# Mutating a nanobody against a spore cortex-lytic protein

The surface covered by the nanobody lay across several strands and neighbouring loops of a spore cortex-lytic protein from Oscillospiraceae. It mixed aliphatic and aromatic side chains with polar and charged ones.

The target sequence, which may represent a single domain, was: MAATGTILTRVFTSRAQIPVAGATVAFTQRSTEGRHTLLALRVTDANGRTQPVRVGTPDPSASESSGTAEPFAVCDIWVESPGYELLVVENVQIFPNTQTLQELELIPLPEQSATLLPEDPVNVPPQNL

The starting nanobody was: QVQLVETGGGLVQTGGSLRLSCKASGRTFSIYIMGWFRQAPGKERDFVAKIFWDVGDTTYADSVKGRFTISRDNASNMVYLLMNNLKPEDTAVYYCAALVQLKFLSLRPENVDYWGQGTQVTVSS

Predicted complex (target, then binder):
């Protein structure tokens, strides 16, 4: 029997925790074959937050009765925004009937490292995504 | 390996419509993102549209928003580009593109893993 939990993110940058709007956030799970399955995509709002994602979890009663099953689901979170390093946070635990807020700090790319800058549609580079 | 074959190009009058198709074959379970680019003579390949394979989220270039629609059929491994209200500036070779690594959430020419051969679309006045 399965239950659900939810997860959302707050994406920010710098020591002042400035929200990063317009960031793309992907939520994935690893399959038993080791491949990432994409569960959802979200874009951060003006406060750097995403809308929640519902994730299937183990039933809490099954975990309590046997002690053999883990009481949570696991997902990985990928965050991309122009001018920042790609962030991947692995193995985020999501508990049944619980909302998880994952706080995520993006690290700016160095301005002088043009060969390391990510290409995306909001930058001046050639007509890319 | 993944192979992409585009079809559906041709000659069409201004204001007309075409639907491009892209058949993916091979290790198609590995695809995360599919999309379309186009290249006019003497220009670089420009992004047109992308779709995330599993969740169906789409993104469009500003020049085609409201006129073009990308869709997919996972069962048949097909991606489509429905092009409405075509203009002469839409004339280009259209390329199907696939990304099989989730290292990028953007679809850019330099991060595309597999390209099709292209199909010509010509919009006459």

On the target, the strands contributed T24–A26, T28, G34–L41 and W78–E80, and the loops contributed S81, P82, L86 and P118–V122. All structures were computed rather than measured, so every effect on binding is a prediction. Each trial introduced mutations into the running best, initially the starting nanobody, and was judged against it. Mutated positions always belong to the binder, whose three recognition loops are CDR1, CDR2 and CDR3.

## Trial 1: Y32L and D57Y

Y32L exchanged a CDR1 ring for an aliphatic side chain, and D57Y replaced a CDR2 acid with a ring. The starting nanobody could not be placed reliably on the target, so its contacts were unknown. The pair was a probable impairment to predicted binding. The variant also lacked a reliable placement, leaving the loss unexplained.

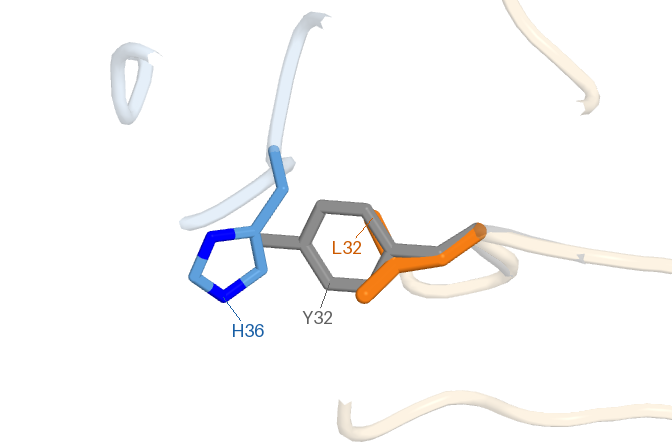
Y32L is shown near target H36, with the old binder laid onto the new pose, the old side chain in gray, the new in orange and target residues in blue. Only one of the repeated predictions is pictured each time, with dashes for its possible hydrogen bonds; the text counts only contacts that most of the models share.

## Trial 2: F52Y and L107M

F52Y added a hydroxyl in CDR2, and L107M put a more flexible side chain in CDR3, both at positions without assigned partners. The variant was predicted to bind less tightly than the running best. No dependable complex emerged, and neither mutation could be blamed individually.

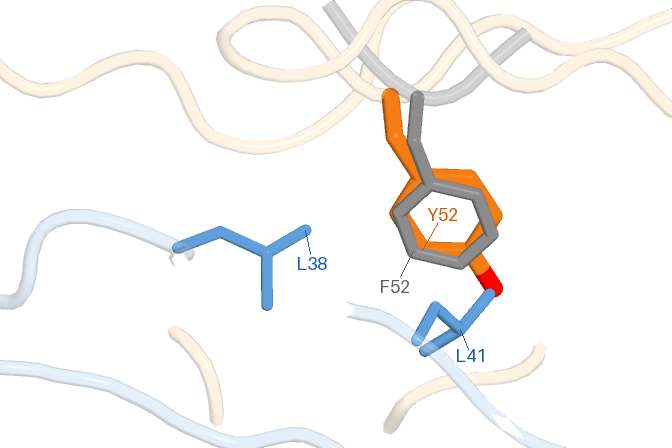
F52Y is shown with target L38 and L41.

## Trial 3: K50L

K50L removed the positive charge of a CDR2 lysine whose contacts were undefined. With leucine introduced, looser binding was expected. This suggested that the charge or reach of lysine was useful, although there was no trustworthy interface to show how.

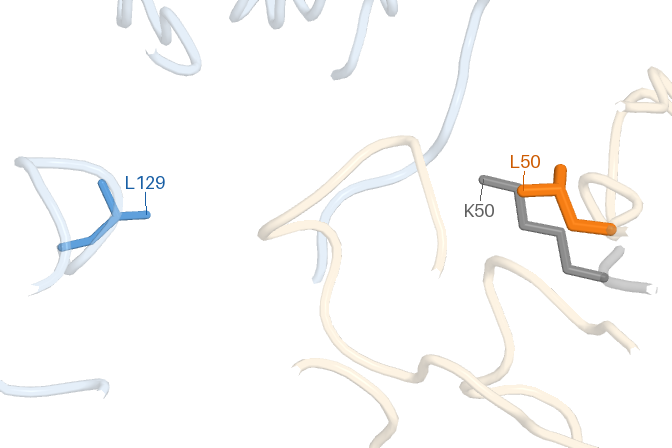
K50L is shown with target L129.

## Trial 4: Y32S and Q101R

Y32S shortened a CDR1 side chain, and Q101R added a positive charge to CDR3. Neither original residue had known partners. According to the model, the pair likely had no effect on binding. The nanobody's position stayed uncertain, and the mutations were not kept.

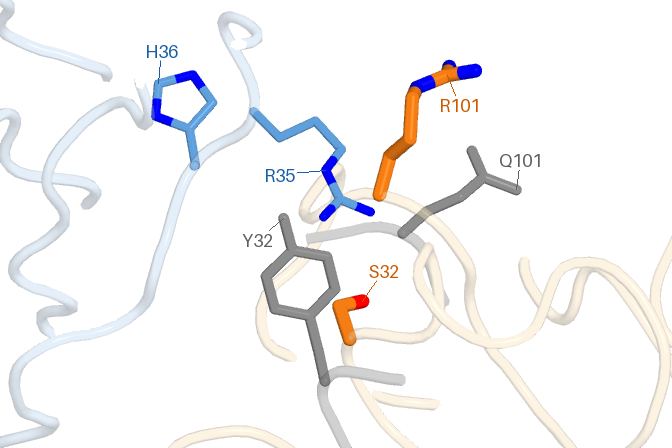
Y32S and Q101R are shown with target R35 and H36.

## Trial 5: Y32L and L105M

Y32L returned alongside L105M, which replaced a branched CDR3 side chain with an unbranched one, again without known contacts. The prediction was a probable impairment. Both pairs containing Y32L had now fared poorly, but neither isolated it or yielded an interpretable interface.

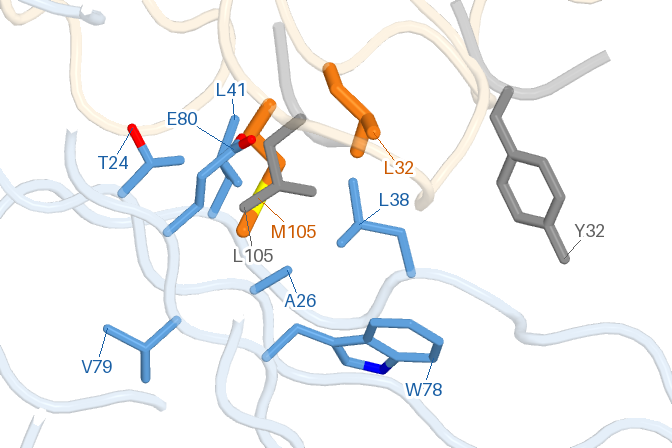
L105M and Y32L are shown with target T24, A26, L38, L41 and W78–E80.

## Trial 6: F52E and L102N

F52E in CDR2 and L102N in CDR3 made two hydrophobic residues of undetermined role polar. The modelled complex held together less tightly than that of the running best. Lost nonpolar surface was a plausible cause, but no reliable contacts supported it.

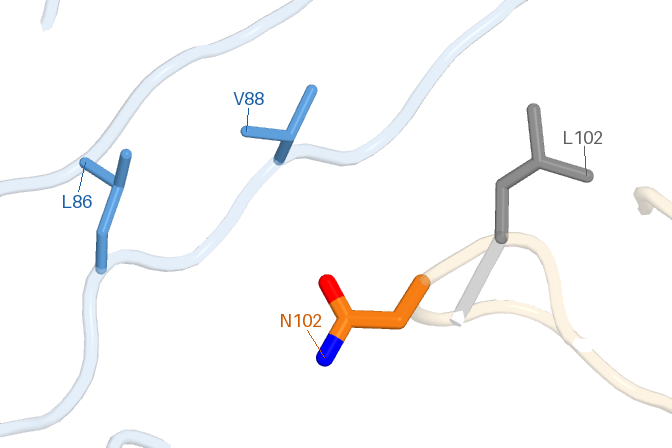
L102N is shown with target L86 and V88, with the old binder laid onto the new pose.

## Trial 7: L107W

L107W put a bulky indole in place of a CDR3 leucine with no established partner. Its introduction was predicted to loosen binding. The binding mode remained unresolved and offered no explanation.

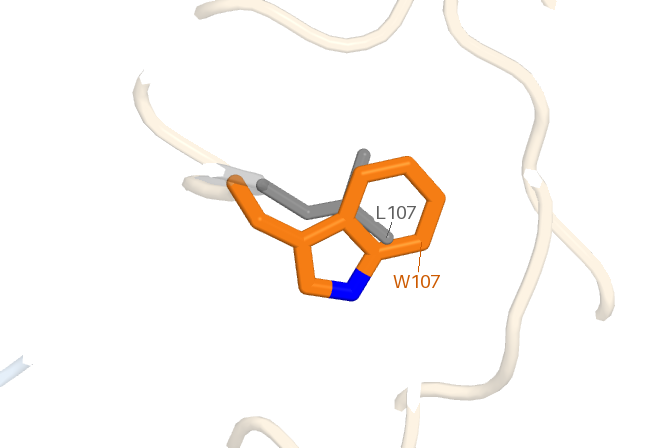
L107W is shown with the old binder laid onto the new pose and no target residue close enough to draw.

## Trial 8: L107N

L107N replaced the same leucine with a small polar amide. The model indicated that this likely diminished binding, again without a settled interface. Since both a larger and a more polar residue had fared worse, leucine may have suited the loop in size and character.

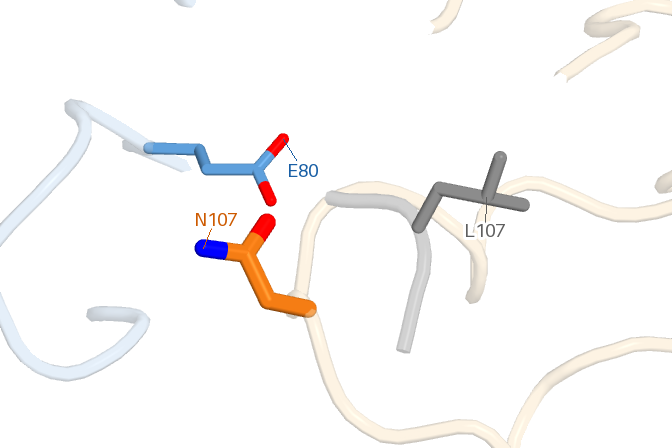
L107N is shown with target E80, with the old binder laid onto the new pose.

## Trial 9: F104G

F104G removed the whole side chain of a CDR3 phenylalanine whose contacts were unknown. The predicted result was a large improvement, and the variant became the running best.

The nanobody now took a well-defined position, with G104 only grazing target W78, E80 and L86. Glycine offered almost no contact of its own, so the benefit was probably indirect. The ring may have obstructed the approach of CDR3, or glycine may have allowed a backbone conformation that brought its neighbours against the target strands.

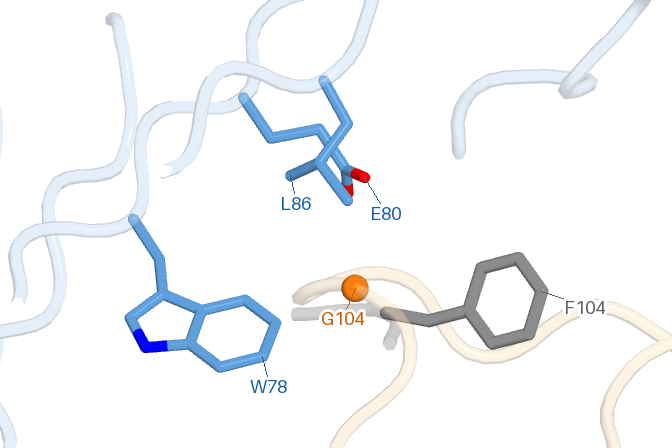
F104G is shown with target W78, E80 and L86.

## Trial 10: Y32E

Y32E replaced a CDR1 tyrosine that lay against target R35 and H36 and hydrogen-bonded to the H36 backbone. The variant was predicted to bind far less tightly than the running best.

E32 kept both interactions with H36 but lost the contact with R35. The nanobody shifted, and binder S30 lost its backbone hydrogen bond to R35. No salt bridge formed with that arginine, so the new carboxylate may have given up contact with water without gaining a countercharge.

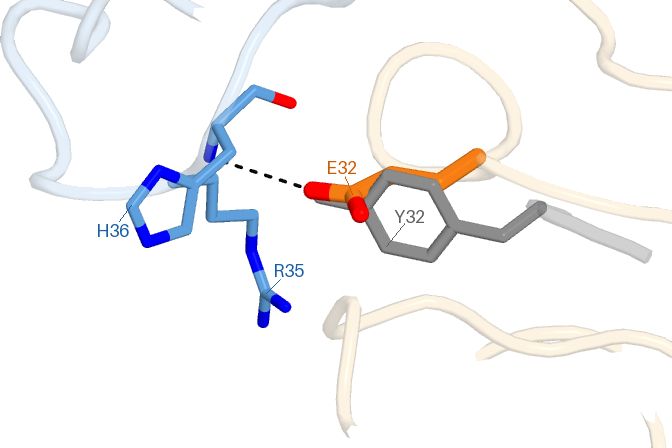
Y32E is shown with target R35 and H36.

## Trial 11: S30D

S30D placed an acid at a CDR1 position whose backbone hydrogen-bonded to target R35. With this mutation, binding was expected to hold steady, and it was not adopted. D30 preserved the backbone bond, rested against R35 and formed a salt bridge with it. The cost of partly removing water from the two charges may have cancelled their attraction.

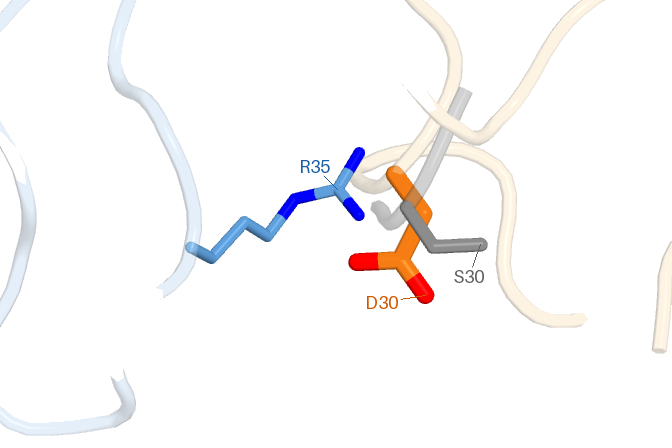
S30D is shown with target R35.

## Trial 12: Y32S and S106F

Y32S removed the ring that contacted target R35 and H36. S106F replaced a CDR3 serine that hydrogen-bonded to target E80 through both backbone and side chain. According to the model, the pair likely enhanced binding, and both were carried forward.

F106 kept the backbone bond and settled against target E80, S81 and P82, while S32 only brushed R35. As the nanobody shifted, binder S30 lost its bond to R35, but binder D54 gained a salt bridge with R35, contact with target L38 and a hydrogen bond to the L38 backbone. Aromatic rings often fit well against proline, so F106 may have helped, but the smaller residue at position 32 might equally have let CDR2 approach.

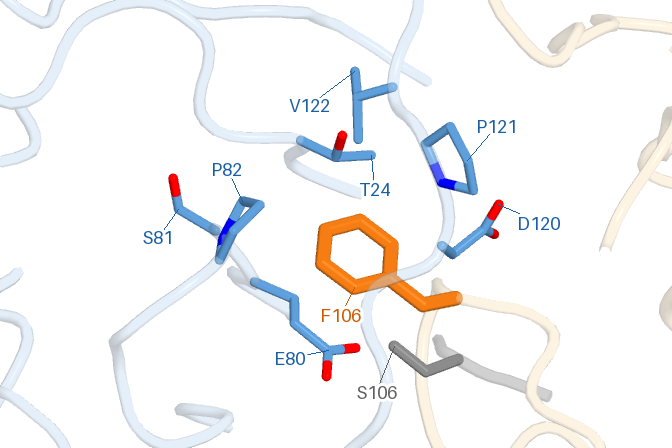
S106F is shown with target T24, E80–P82 and D120–V122.

## Trial 13: V55I and L99M

V55I enlarged a CDR2 valine touching target L38, and L99M altered a CDR3 residue without persistent target contact. The pair was a probable improvement in computed binding and entered the running best.

I55 reached target L38, A40 and L41, whereas M99 still had no steady partner. The nanobody moved again, bringing its F106 against target P118, while its R108 met target V122 and hydrogen-bonded to the D120 backbone. Fuller coverage of an aliphatic patch by isoleucine was the simplest explanation, although M99 could have acted indirectly.

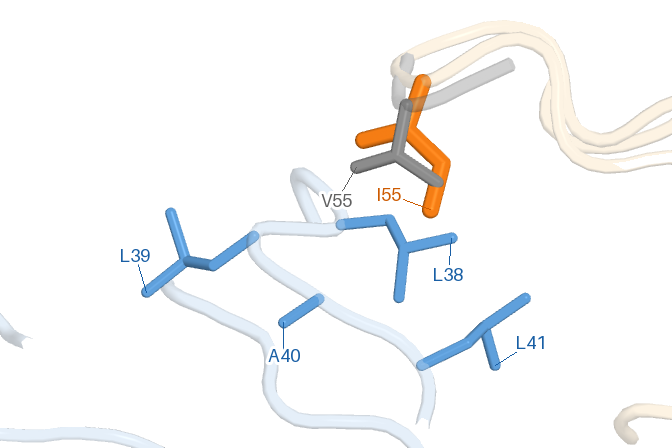
V55I is shown with target L38, L39, A40 and L41.

## Trial 14: L105F and L107T

L105F enlarged a CDR3 leucine nestled among target T24–A26 and W78–E80, with a backbone hydrogen bond to E80. L107T changed a leucine whose backbone bonded to target E119. The variant was predicted to bind far less tightly than the running best, and it could no longer be placed reliably. Phenylalanine may have overfilled the site on the strands, or the β-branched threonine may have distorted the loop.

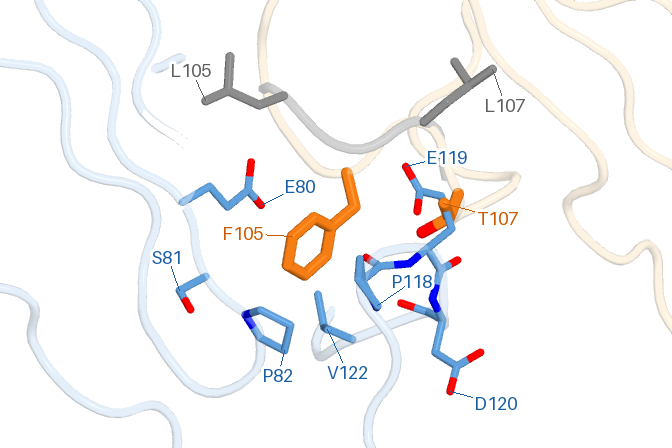
L105F and L107T are shown with target E80–P82, P118–D120 and V122, with the variant laid onto the earlier design's pose.

## Trial 15: L105W and L107P

L105W and L107P replaced the same leucines, one seated on the strands and the other bonded to target E119. Introducing them was expected to make binding far looser, and no defined interface survived. Tryptophan plausibly crowded the site, while proline restricts the backbone and lacks an amide hydrogen to donate. Either could have been responsible.

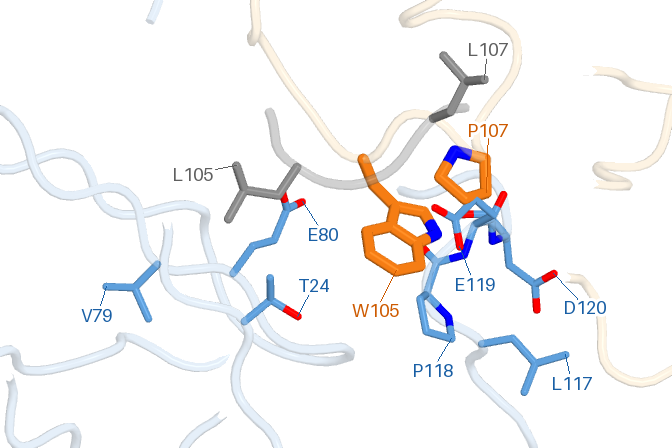
L105W and L107P are shown with target T24, V79, E80 and L117–D120, with the variant laid onto the earlier design's pose.

## Trial 16: F29Y and R108I

F29Y modified a CDR1 residue whose backbone bonded to target R35. R108I removed a CDR3 arginine that formed a salt bridge with target E80, hydrogen-bonded to the P118 and D120 backbones, and lay along E119, D120 and V122. The model suggested that binding was likely unaffected, and the running best was retained.

Y29 kept its bond, but I108 touched only P118, and binder E110 lost a hydrogen bond to the target V122 backbone. The contacts did not explain why these losses cost so little.

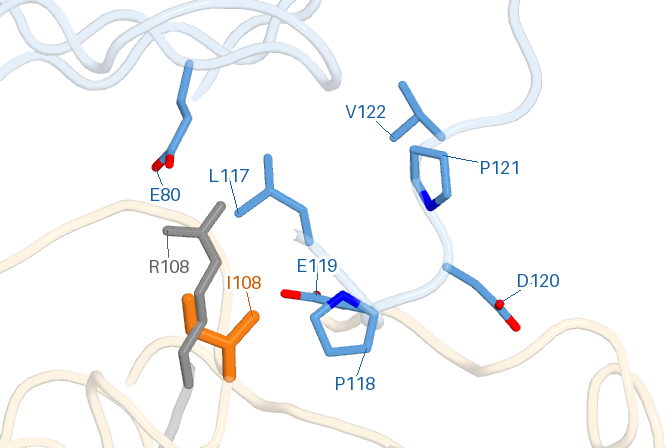
R108I is shown with target E80 and L117–V122.

## Trial 17: L102F and F106S

L102F enlarged a CDR3 leucine resting on target W78. F106S restored serine in place of the ring spanning target E80–P82, P118 and E119. The prediction was a probable impairment.

F102 reached target A26, T28 and H36 as well as W78, while S106 made only its hydrogen bonds to E80. The nanobody shifted, costing binder F47 its contact with target E119, binder K50 its salt bridge to E119, and binder L105 its contact with target V25. The ring at position 106 may have been steadying the binder across two target loops, though F102 could also have displaced it.

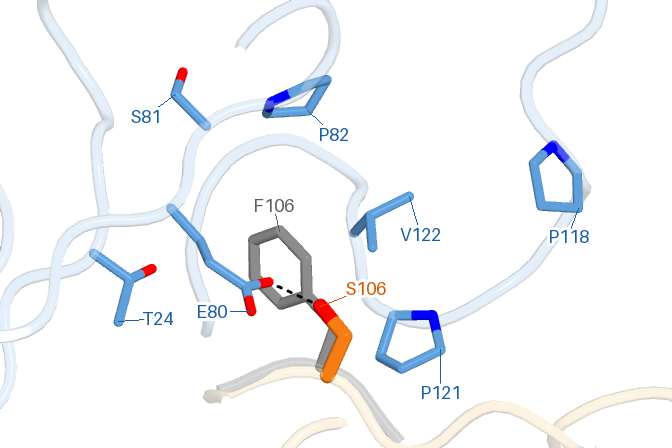
F106S is shown with target T24, E80–P82, P118, P121 and V122.

## Trial 18: K50Y and L107Y

K50Y replaced the CDR2 lysine that lay against target E119 and formed a salt bridge with it. L107Y changed the CDR3 residue whose backbone bonded to that same glutamate. The variant was modelled as binding far less tightly than the running best, with no dependable placement. Loss of the charge pair and added bulk were both plausible causes, consistent with the earlier results for K50L and L107W.

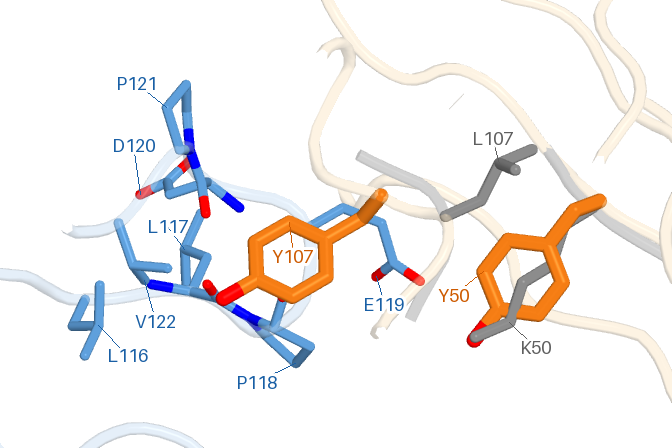
L107Y and K50Y are shown with target L116–V122, with the variant laid onto the earlier design's pose.

## The design carrying Y32S, V55I, L99M, F104G and S106F

The best design overall came from trial 13. It had a well-defined modelled interface and was predicted to bind far better than the starting nanobody.

Its sequence was: QVQLVETGGGLVQTGGSLRLSCKASGRTFSISIMGWFRQAPGKERDFVAKIFWDIGDTTYADSVKGRFTISRDNASNMVYLLMNNLKPEDTAVYYCAAMVQLKGLFLRPENVDYWGQGTQVTVSS

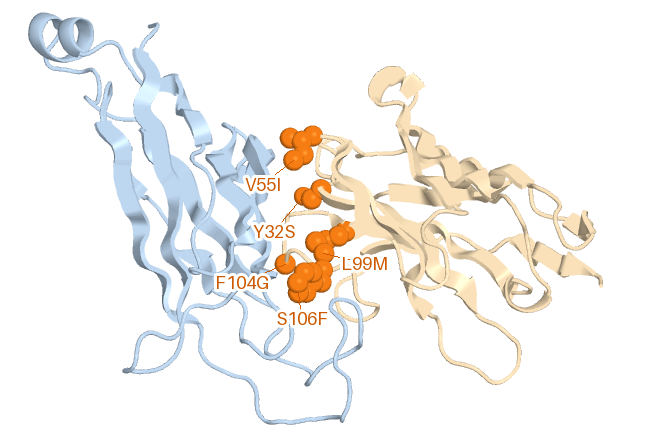
The whole final complex is shown with the target in pale blue, the binder in pale orange and the side chains that differ from the start as orange spheres.

## What the predictions favoured

The predictions favoured a CDR3 able to lie closely against the target strands. Glycine at binder position 104 was the only benefit isolated by a single mutation. Beside it, L105 occupied the site between target T24–A26 and W78–E80, L102 covered W78, and an aromatic residue at 106 spanned target P82 and P118. The backbones of binder residues 105 and 107 bonded to target E80 and E119 respectively, and every variant that replaced either leucine fared worse.

In CDR2, the favoured design had a positive K50 opposite target E119, an acidic D54 opposite target R35, and hydrophobic F52 and I55 over target L38 and L41. CDR1 held R35 through the backbones of F29 and I31, and serine was acceptable at position 32 in the pairs tried.

The predictions argued against phenylalanine at binder position 104, glutamate at 32 and removal of the lysine at 50, and, on the evidence of paired mutations, against large rings at 105. Salt bridges alone were a poor guide, since neither the variant that gained one at position 30 nor the variant that lost one at 108 appreciably changed predicted binding. Close nonpolar fit and preserved CDR3 backbone bonding appeared to matter more on this surface.